# A minibinder at the aromatic surface of a RimJ/RimL acetyltransferase

A tryptophan on one of the target's strands, with a phenylalanine and a tyrosine nearby, gives this site its aromatic character. The target is a bacterial protein N-acetyltransferase of the RimJ/RimL family, and the binder is a 63-residue, three-helix miniprotein. All structures and effects described here come from a predictive model, with no binding measured.

Target sequence: MKTEEKQLYTETDRLYIKTLEKEDYERWTEGFRHRLPSQHKFDGDSINLEEWSQERFDGMVEQFEKMAENDDLYVLGIFRKSDDKHIGKIDLSTIMRDNFQWGMIGYRIHNQFWNQGYGTEAVSEGLTLAFEELGYHRVEAHINLDNPASIRLAEKVGLTFECTRKRFIYEDDKWTDNHVYVKNAD

Starting binder: MPTAEELMQQRAEVKEAVKNGEISVDELYRKLSEIYAKFYELYENGKIEELDFMIIALLRSFF

The two are predicted to dock like this:
């Protein structure tokens, strides 16, 4: 069975956003190496870079390539044009195709780059990619109630609160409530 | 405890059930979250590699 690799690329004024590739290893690790200490519960800890060899990173990219070929998941790196640094990621995943054309968006910006408008700039373009290149009709973000930064970003990029799903996602050894923020294509 | 492969099969079956009208979209959300919780348990118990769990977690847009 033949599968075709799906590559995505787009630009904003200050950023380029593209499918993560094996050649991105050094920039990817530098983004994580320079993270500031975690600022809140949802900002996560730094990863253990000693455990992330080129070989391990290549394996991750190969899995992302397979998921994209199967229309399951598209993982994009966000890079700054001025110095090519890895700023963060956008991920787009397919919930249901056919009569739904329904996907999800996730996003994360390395905390050393916060408060510069990069999140809004990148996620706005990520939504355009989702609608125009991937053909989604509906894109959701699932956001924990205790994550006001992510909620604010969702609102800035035009997502609209639709509902709260109680005890929806299992994390931290319990079922947690999550807001569903939505944008449908015109 | 199901294997990672069996959990992916269960995920596909749940999506098919929604397409066929056998379960609701609200039930889809709940069933996928239960499958995710079982993947998390496999990872916590060392039954799947961190990379496999990261891919599953991204299907839930948690990162």
């Amino acid at each position: 069975m033949k599968t075709e690799e799906k590559q995505l690329y787009t630009e904003t004024d200050r950023l380029y956003i593209k499918t993560l590739e094996k050649e991105d290893y050094e920039r990817w690790t530098e983004g994580f190496r320079h993270r500031l200490p975690s600022q809140h519960k949802f900002d996560g800890d730094s990863i253990n870079l000693e455990e992330w060899s080129q070989e391990r990173f290549d394996g991750m990219v190969e899995q992302f390539e397979k998921m994209a070929e199967n229309d399951d998941l598209y993982v994009l790196g966000i890079f700054r044009k001025s110095d090519d640094k890895h700023i963060g990621k956008i991920d787009l995943s397919t919930i249901m195709r056919d009569n739904f054309q329904w996907g999800m968006i996730g996003y994360r910006i390395h905390n050393q780059f916060w408060n510069q408008g990069y999140g809004t700039e990148a996620v706005s373009e990520g939504l355009t990619l989702a609608f125009e290149e991937l053909g989604y009709h509906r894109v959701e973000a699932h956001i924990n109630l205790d994550n006001p930064a992510s909620i604010r970003l969702a609102e800035k990029v035009g997502l609209t609160f639709e509902c709260t799903r109680k005890r929806f996602i299992y994390e931290d050894d319990k079922w947690t409530d999550n807001h569903v923020y939505v944008k449908n294509a015109d | 405890m199901p294997t990672a492969e069996e959990l992916m099969q269960q995920r596909a079956e749940v999506k098919e059930a929604v397409k066929n009208g056998e379960i609701s979209v609200d039930e889809l959300y709940r069933k996928l979250s239960e499958i995710y919780a079982k993947f998390y348990e496999l990872y916590e118990n060392g039954k799947i590699e961190e990379l496999d769990f990261m891919i599953i977690a991204l299907l839930r847009s948690f990162f």

The binder's second helix lies against that tryptophan, the target's Trp175. Its first helix meets the target's Met96, and its third leads into a short C-terminal tail. Each candidate is made from, and compared with, the baseline, meaning the best design so far. All mutations are in the binder.

## The third helix and tail

For A57R/F62K, the predicted change in binding is an increase. The binder's Phe62 only rested against the target's Ile169. Lys62 keeps that contact, reaches the target's His142, hydrogen-bonds to Asn144 and Asn178, and forms a salt bridge with Glu171. Lysine plausibly suits this spot because its carbon chain can pack while its charged tip finds polar partners. Position 57 has no stable contact before or after, though its contribution cannot be separated. Both mutations enter the baseline.

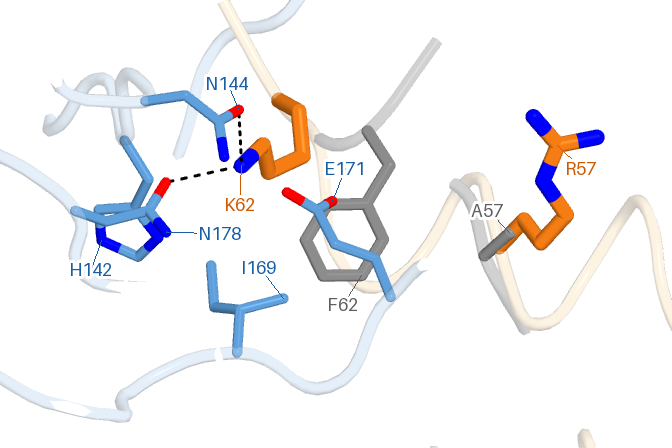
F62K/A57R near the target's His142, Asn144, Ile169, Glu171 and Asn178, with old side chains gray, new ones orange and target residues blue. Only one of the repeated predictions is pictured each time, with dashes for its possible hydrogen bonds; the description keeps to bonds found in a majority of the models.

The model indicates that R60K/K62F weakens the interface. The restored Phe62 lies against the target's Ile95, His142 and Phe168 but cannot make lysine's polar bonds. Lys60 gives up arginine's packing on the target's Ile169 and only grazes Met104. Either loss could matter, and the baseline stands.

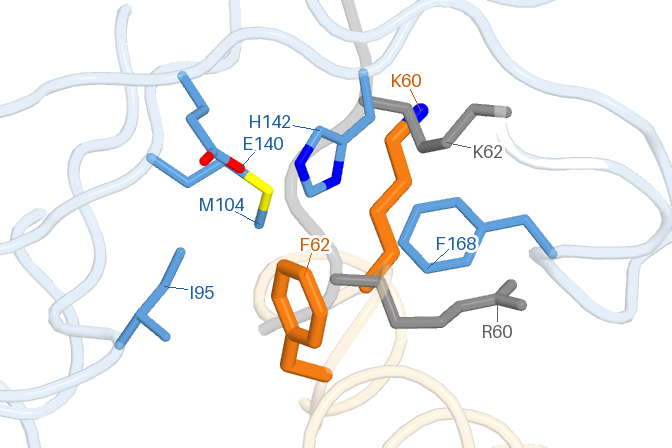
K62F/R60K, with the old binder laid onto the new pose, near the target's Ile95, Met104, His142 and Phe168.

Binding under E34Q/K62L is predicted to be impaired. Leucine at 62 finds no lasting partner, and the binder's Ser61 loses its hydrogen bonds to the target's Asp91 and Ser93. Gln34 also retains little of glutamate's contact with the target's Trp175. Neither mutation is kept. Both hydrophobic replacements of Lys62 suggest that its charged tip is useful, although each comes with a second change.

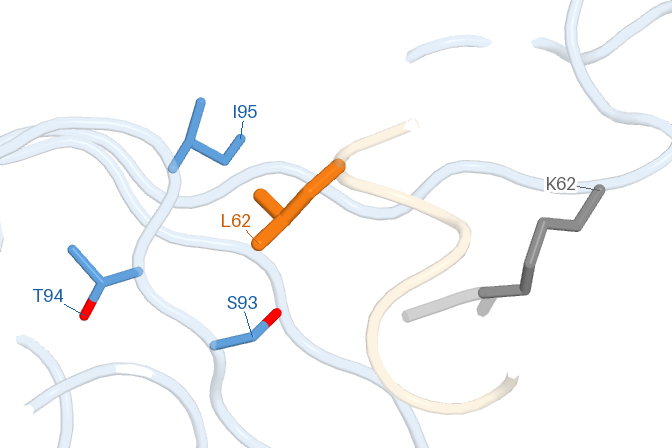
K62L, with the old binder laid onto the new pose, near the target's Ser93, Thr94 and Ile95.

## The aromatic patch and the acidic strand

The expectation is that S33N strengthens binding. Serine and asparagine in the second helix both hydrogen-bond to the backbone of the target's Phe168 and lie against Trp175. The longer amide may make that bond with better geometry, but the unchanged partners leave the gain unexplained. Asn33 joins the baseline.

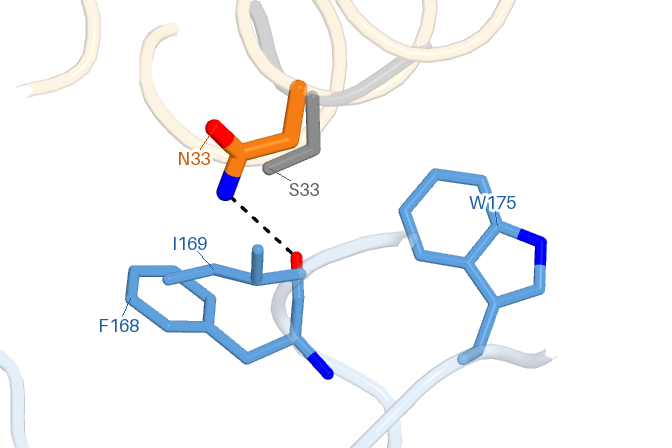
S33N beside the target's Phe168, Ile169 and Trp175.

For Y40W/S61E, the computed change in binding is a decrease. Tryptophan at 40 leans on the target's Tyr170, as tyrosine did. Glu61 replaces serine's hydrogen bonds to the target's Asp91 and Ser93 with salt bridges to Lys89 and Arg108, but also brings negative charge close to Asp45 and Asp91. Repulsion and crowding may outweigh the new ion pairs. The candidate is set aside.

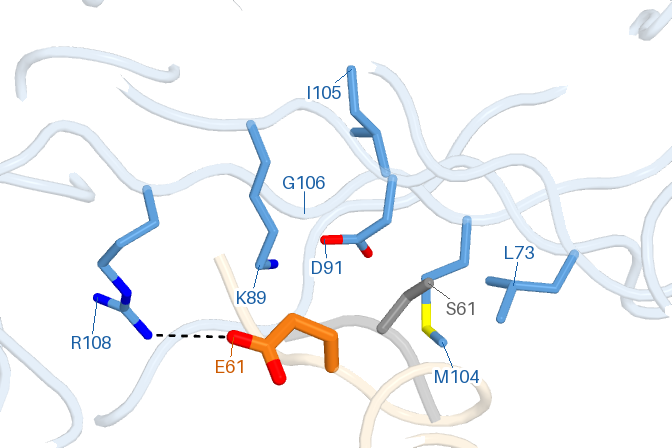
S61E among the target's Lys89, Asp91, Met104, Gly106 and Arg108.

According to the model, N33I greatly weakens the interface. No reliable pose emerges, so the new contacts cannot be read. Isoleucine cannot replace asparagine's hydrogen bond to the target's Phe168 backbone, and its branch close to the main chain may fit poorly beside Trp175. Asn33 stays.

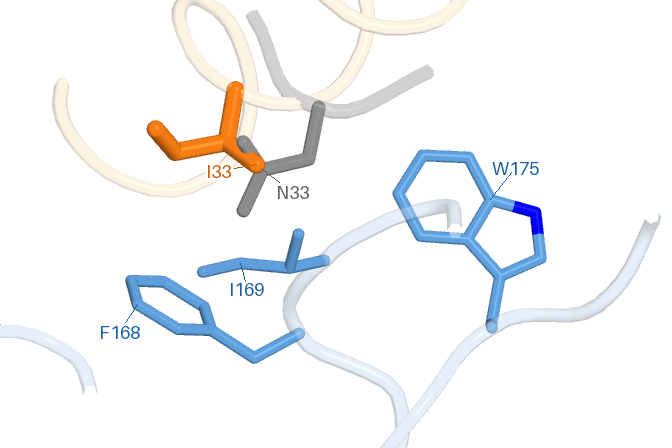
N33I with the target's Phe168, Ile169 and Trp175.

## The helical faces and the target's Asp72

Binding under Y29N/L59Y is predicted to be severely impaired. In the baseline, Tyr29 of the second helix packs among the target's Ile95, Trp102, His142, Arg165 and Phe168 and hydrogen-bonds to Glu140. Leu59 of the third helix meets the target's Met67 and Asp72. Asparagine removes much nonpolar surface at one site while tyrosine adds bulk at the other. The model cannot place this binder with confidence, and the blame cannot be divided. Both mutations are dropped.

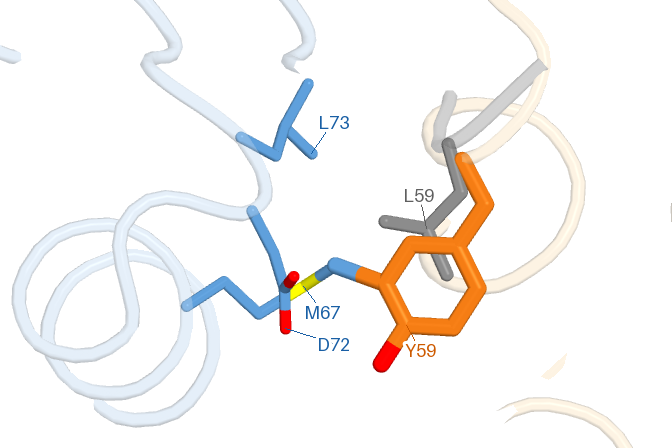
L59Y with the target's Met67, Asp72 and Leu73.

R11K is expected to weaken binding sharply. Arg11 in the first helix forms a salt bridge with the target's Asp72, whereas lysine makes no persistent contact. The charge is the same, so arginine's longer reach and broad guanidinium group probably make the difference. The baseline keeps Arg11.

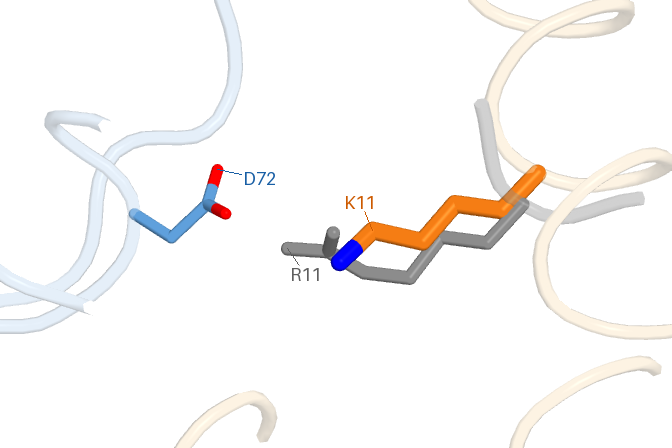
R11K beside the target's Asp72.

For R11K/R57N, the predicted change in binding is a decrease. The bridge to the target's Asp72 disappears again. Arg57, which in the current baseline pairs with the target's Asp45, becomes an asparagine without a steady partner. The contacts do not explain why this pair costs less than R11K alone. Both arginines remain.

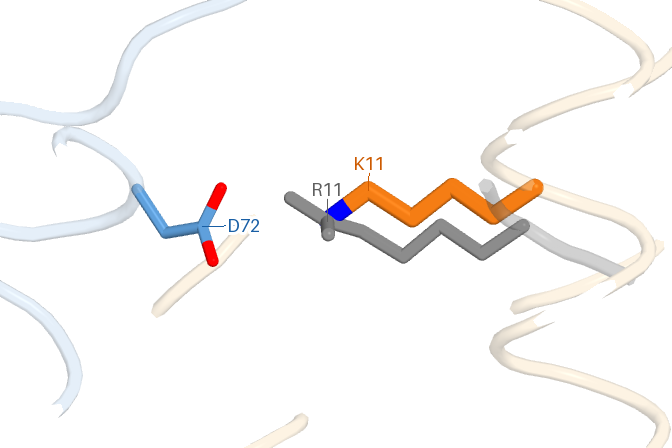
R11K, from the candidate R11K/R57N, beside the target's Asp72.

## The turn into the tail

The model indicates that R60Q/S61G strengthens the interface. Gln60 loses arginine's hydrogen bond to the target's Tyr170 backbone and only brushes Met104 and Ile169. Gly61 gives up serine's bonds to the target's Asp91 and Ser93. Their neighbours, however, find new partners: Arg57 pairs with the target's Glu171, in place of Lys62, while Lys62 bonds to the target's His142 backbone and the backbone of Phe63 bonds to the target's Lys89. Glycine's flexibility may let the tail settle differently, though neither mutation is tested alone. This candidate becomes the baseline.

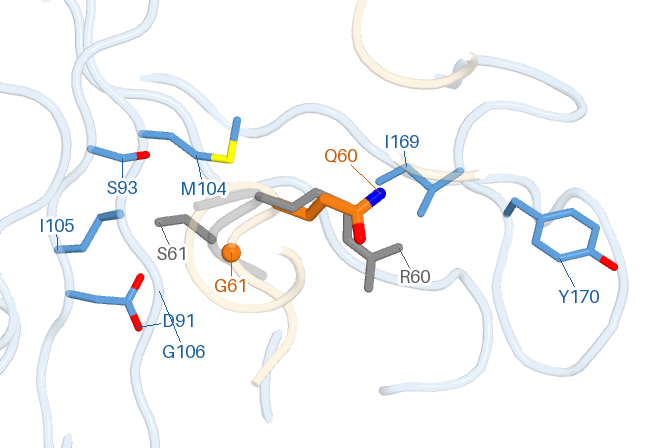
S61G/R60Q near the target's Asp91, Ser93, Met104, Gly106, Ile169 and Tyr170.

## The first and second helices

Binding under K15M/A37L is predicted to be severely impaired. The binder's Lys15 bridges to the target's Asp72, hydrogen-bonds to the backbone of Thr94 and Ile95, and lies along Met96. Methionine could mimic only the packing. Ala37 sits against the target's Tyr170 and Trp175, where leucine may be too large. With no dependable pose, either explanation remains possible, and neither mutation is kept.

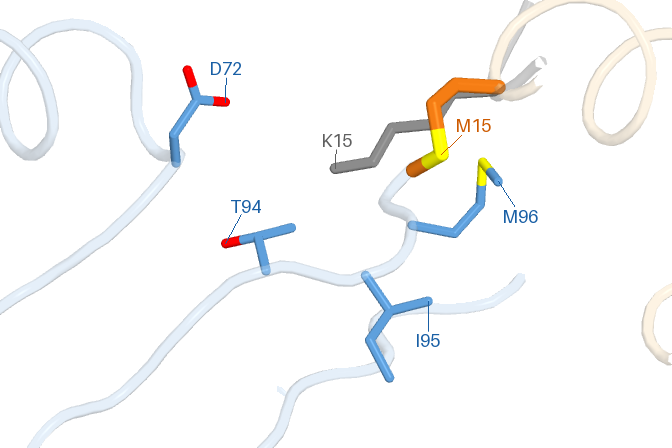
K15M with the target's Asp72, Thr94, Ile95 and Met96.

The expectation is that L28F leaves binding about unchanged. Leucine touches the target's Met96 and Trp102, while phenylalanine touches Ile95 and Met96. The binder's Val25 also loses contact with the target's Phe100. The larger ring seems merely to exchange one hydrophobic contact for another, and Leu28 stays.

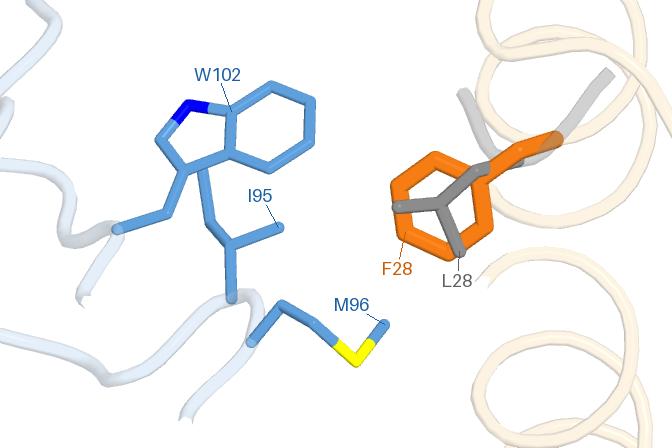
L28F near the target's Ile95, Met96 and Trp102.

For N33Q, the computed change in binding is essentially none. Glutamine loses the hydrogen bond to the target's Phe168 backbone but packs against Phe168, Ile169 and Trp175, and the binder's Gln60 gains a bond to the target's Tyr170 backbone. The bond at position 33 therefore appears replaceable, which suggests that isoleucine's shape or lack of polarity contributed to its poor result. Asn33 is retained.

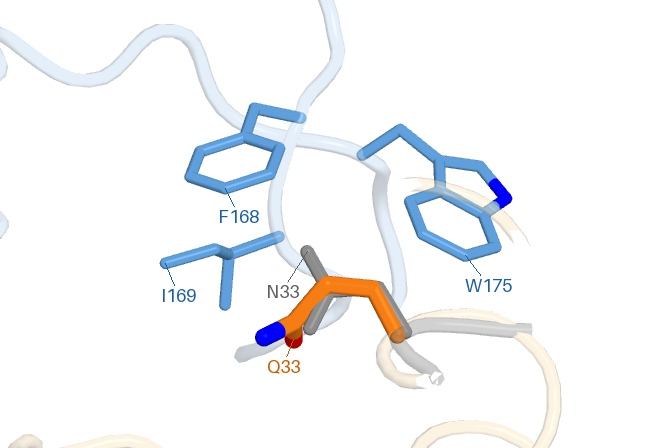
N33Q beside the target's Phe168, Ile169 and Trp175.

According to the model, V18L/Y29M strengthens the interface. Leu18 keeps valine's contact with the target's Met96 and extends to Phe100. Met29 still packs between the target's Trp102 and Phe168, while giving up tyrosine's contacts with His142 and Arg165 and its bond to Glu140. A flexible nonpolar chain seems sufficient between these rings, although the gain may come from either position. Both mutations are carried forward.

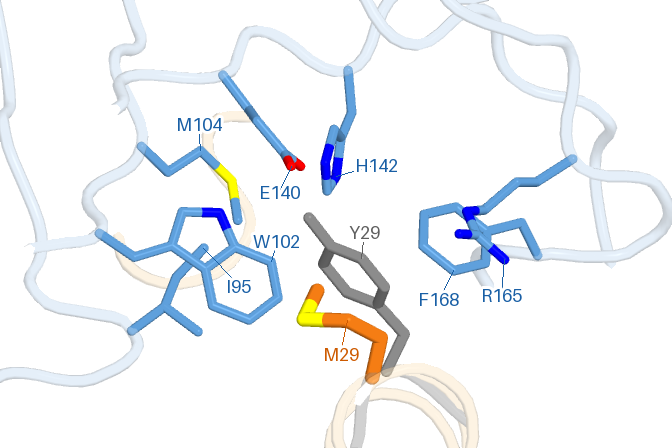
Y29M among the target's Trp102, Glu140, His142, Arg165 and Phe168.

## The rim of the interface

Binding under Y40H/L51S is predicted to be preserved. His40 still lies on the target's Tyr170 and adds a hydrogen bond to its backbone, but loses tyrosine's contact with Glu171. Ser51 trades leucine's packing on the target's Met60 for a hydrogen bond to the target's Gln63. These exchanges appear to balance, and the baseline is unchanged.

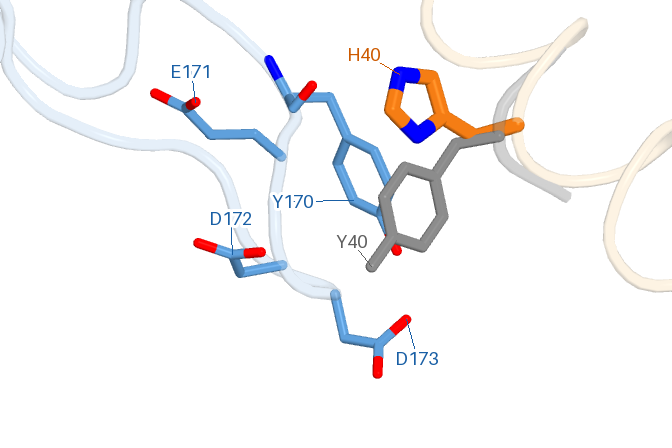
Y40H beside the target's Tyr170, Glu171, Asp172 and Asp173.

## What the target asks of a binder

The best design carries V18L/Y29M/S33N/A57R/R60Q/S61G/F62K. Its modelled interface is confident, and it is predicted to bind far better than the starting design.

Final binder: MPTAEELMQQRAEVKEALKNGEISVDELMRKLNEIYAKFYELYENGKIEELDFMIIRLLQGKF

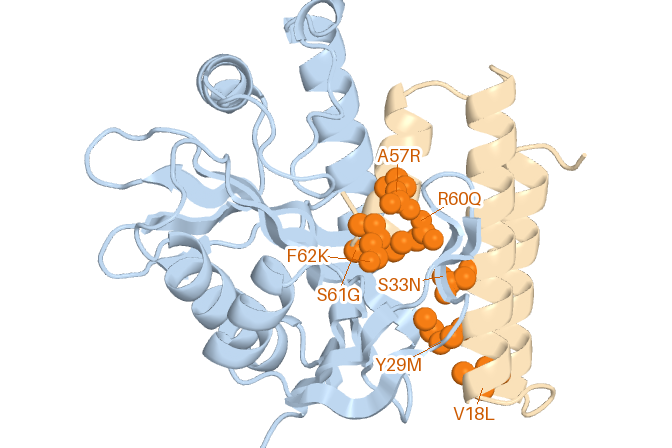
The final complex, with the target pale blue, the binder pale orange and side chains that differ from the start shown as orange spheres.

On the first helix, the predictions favor Arg11 and Lys15 facing the target's Asp72, with the lysine also bonding to the target's backbone. They favor nonpolar side chains at binder positions 18, 25 and 29 against the target's Met96, Phe100, Trp102 and Phe168. Near the target's Trp175, they favor an amide at 33 and retaining the small alanine at 37.

On the third helix, Met54, Ile55, Leu58 and Leu59 cover a nonpolar surface that includes the target's Met60, Phe64, Met67 and Leu73. The favored tail follows Gln60 with Gly61 and Lys62. In the final model, that lysine bonds to the target's His142, Asn144 and Asn178 and shares Glu171 with the binder's Arg57. Positions 28, 40 and 51 appear more tolerant.

The clearest changes to avoid are lysine at 11 and isoleucine at 33. On the weaker evidence of paired mutations, the predictions also disfavor glutamate at 61, hydrophobic residues at 62, loss of charge at 15, asparagine at 29, and added bulk at 37 or 59.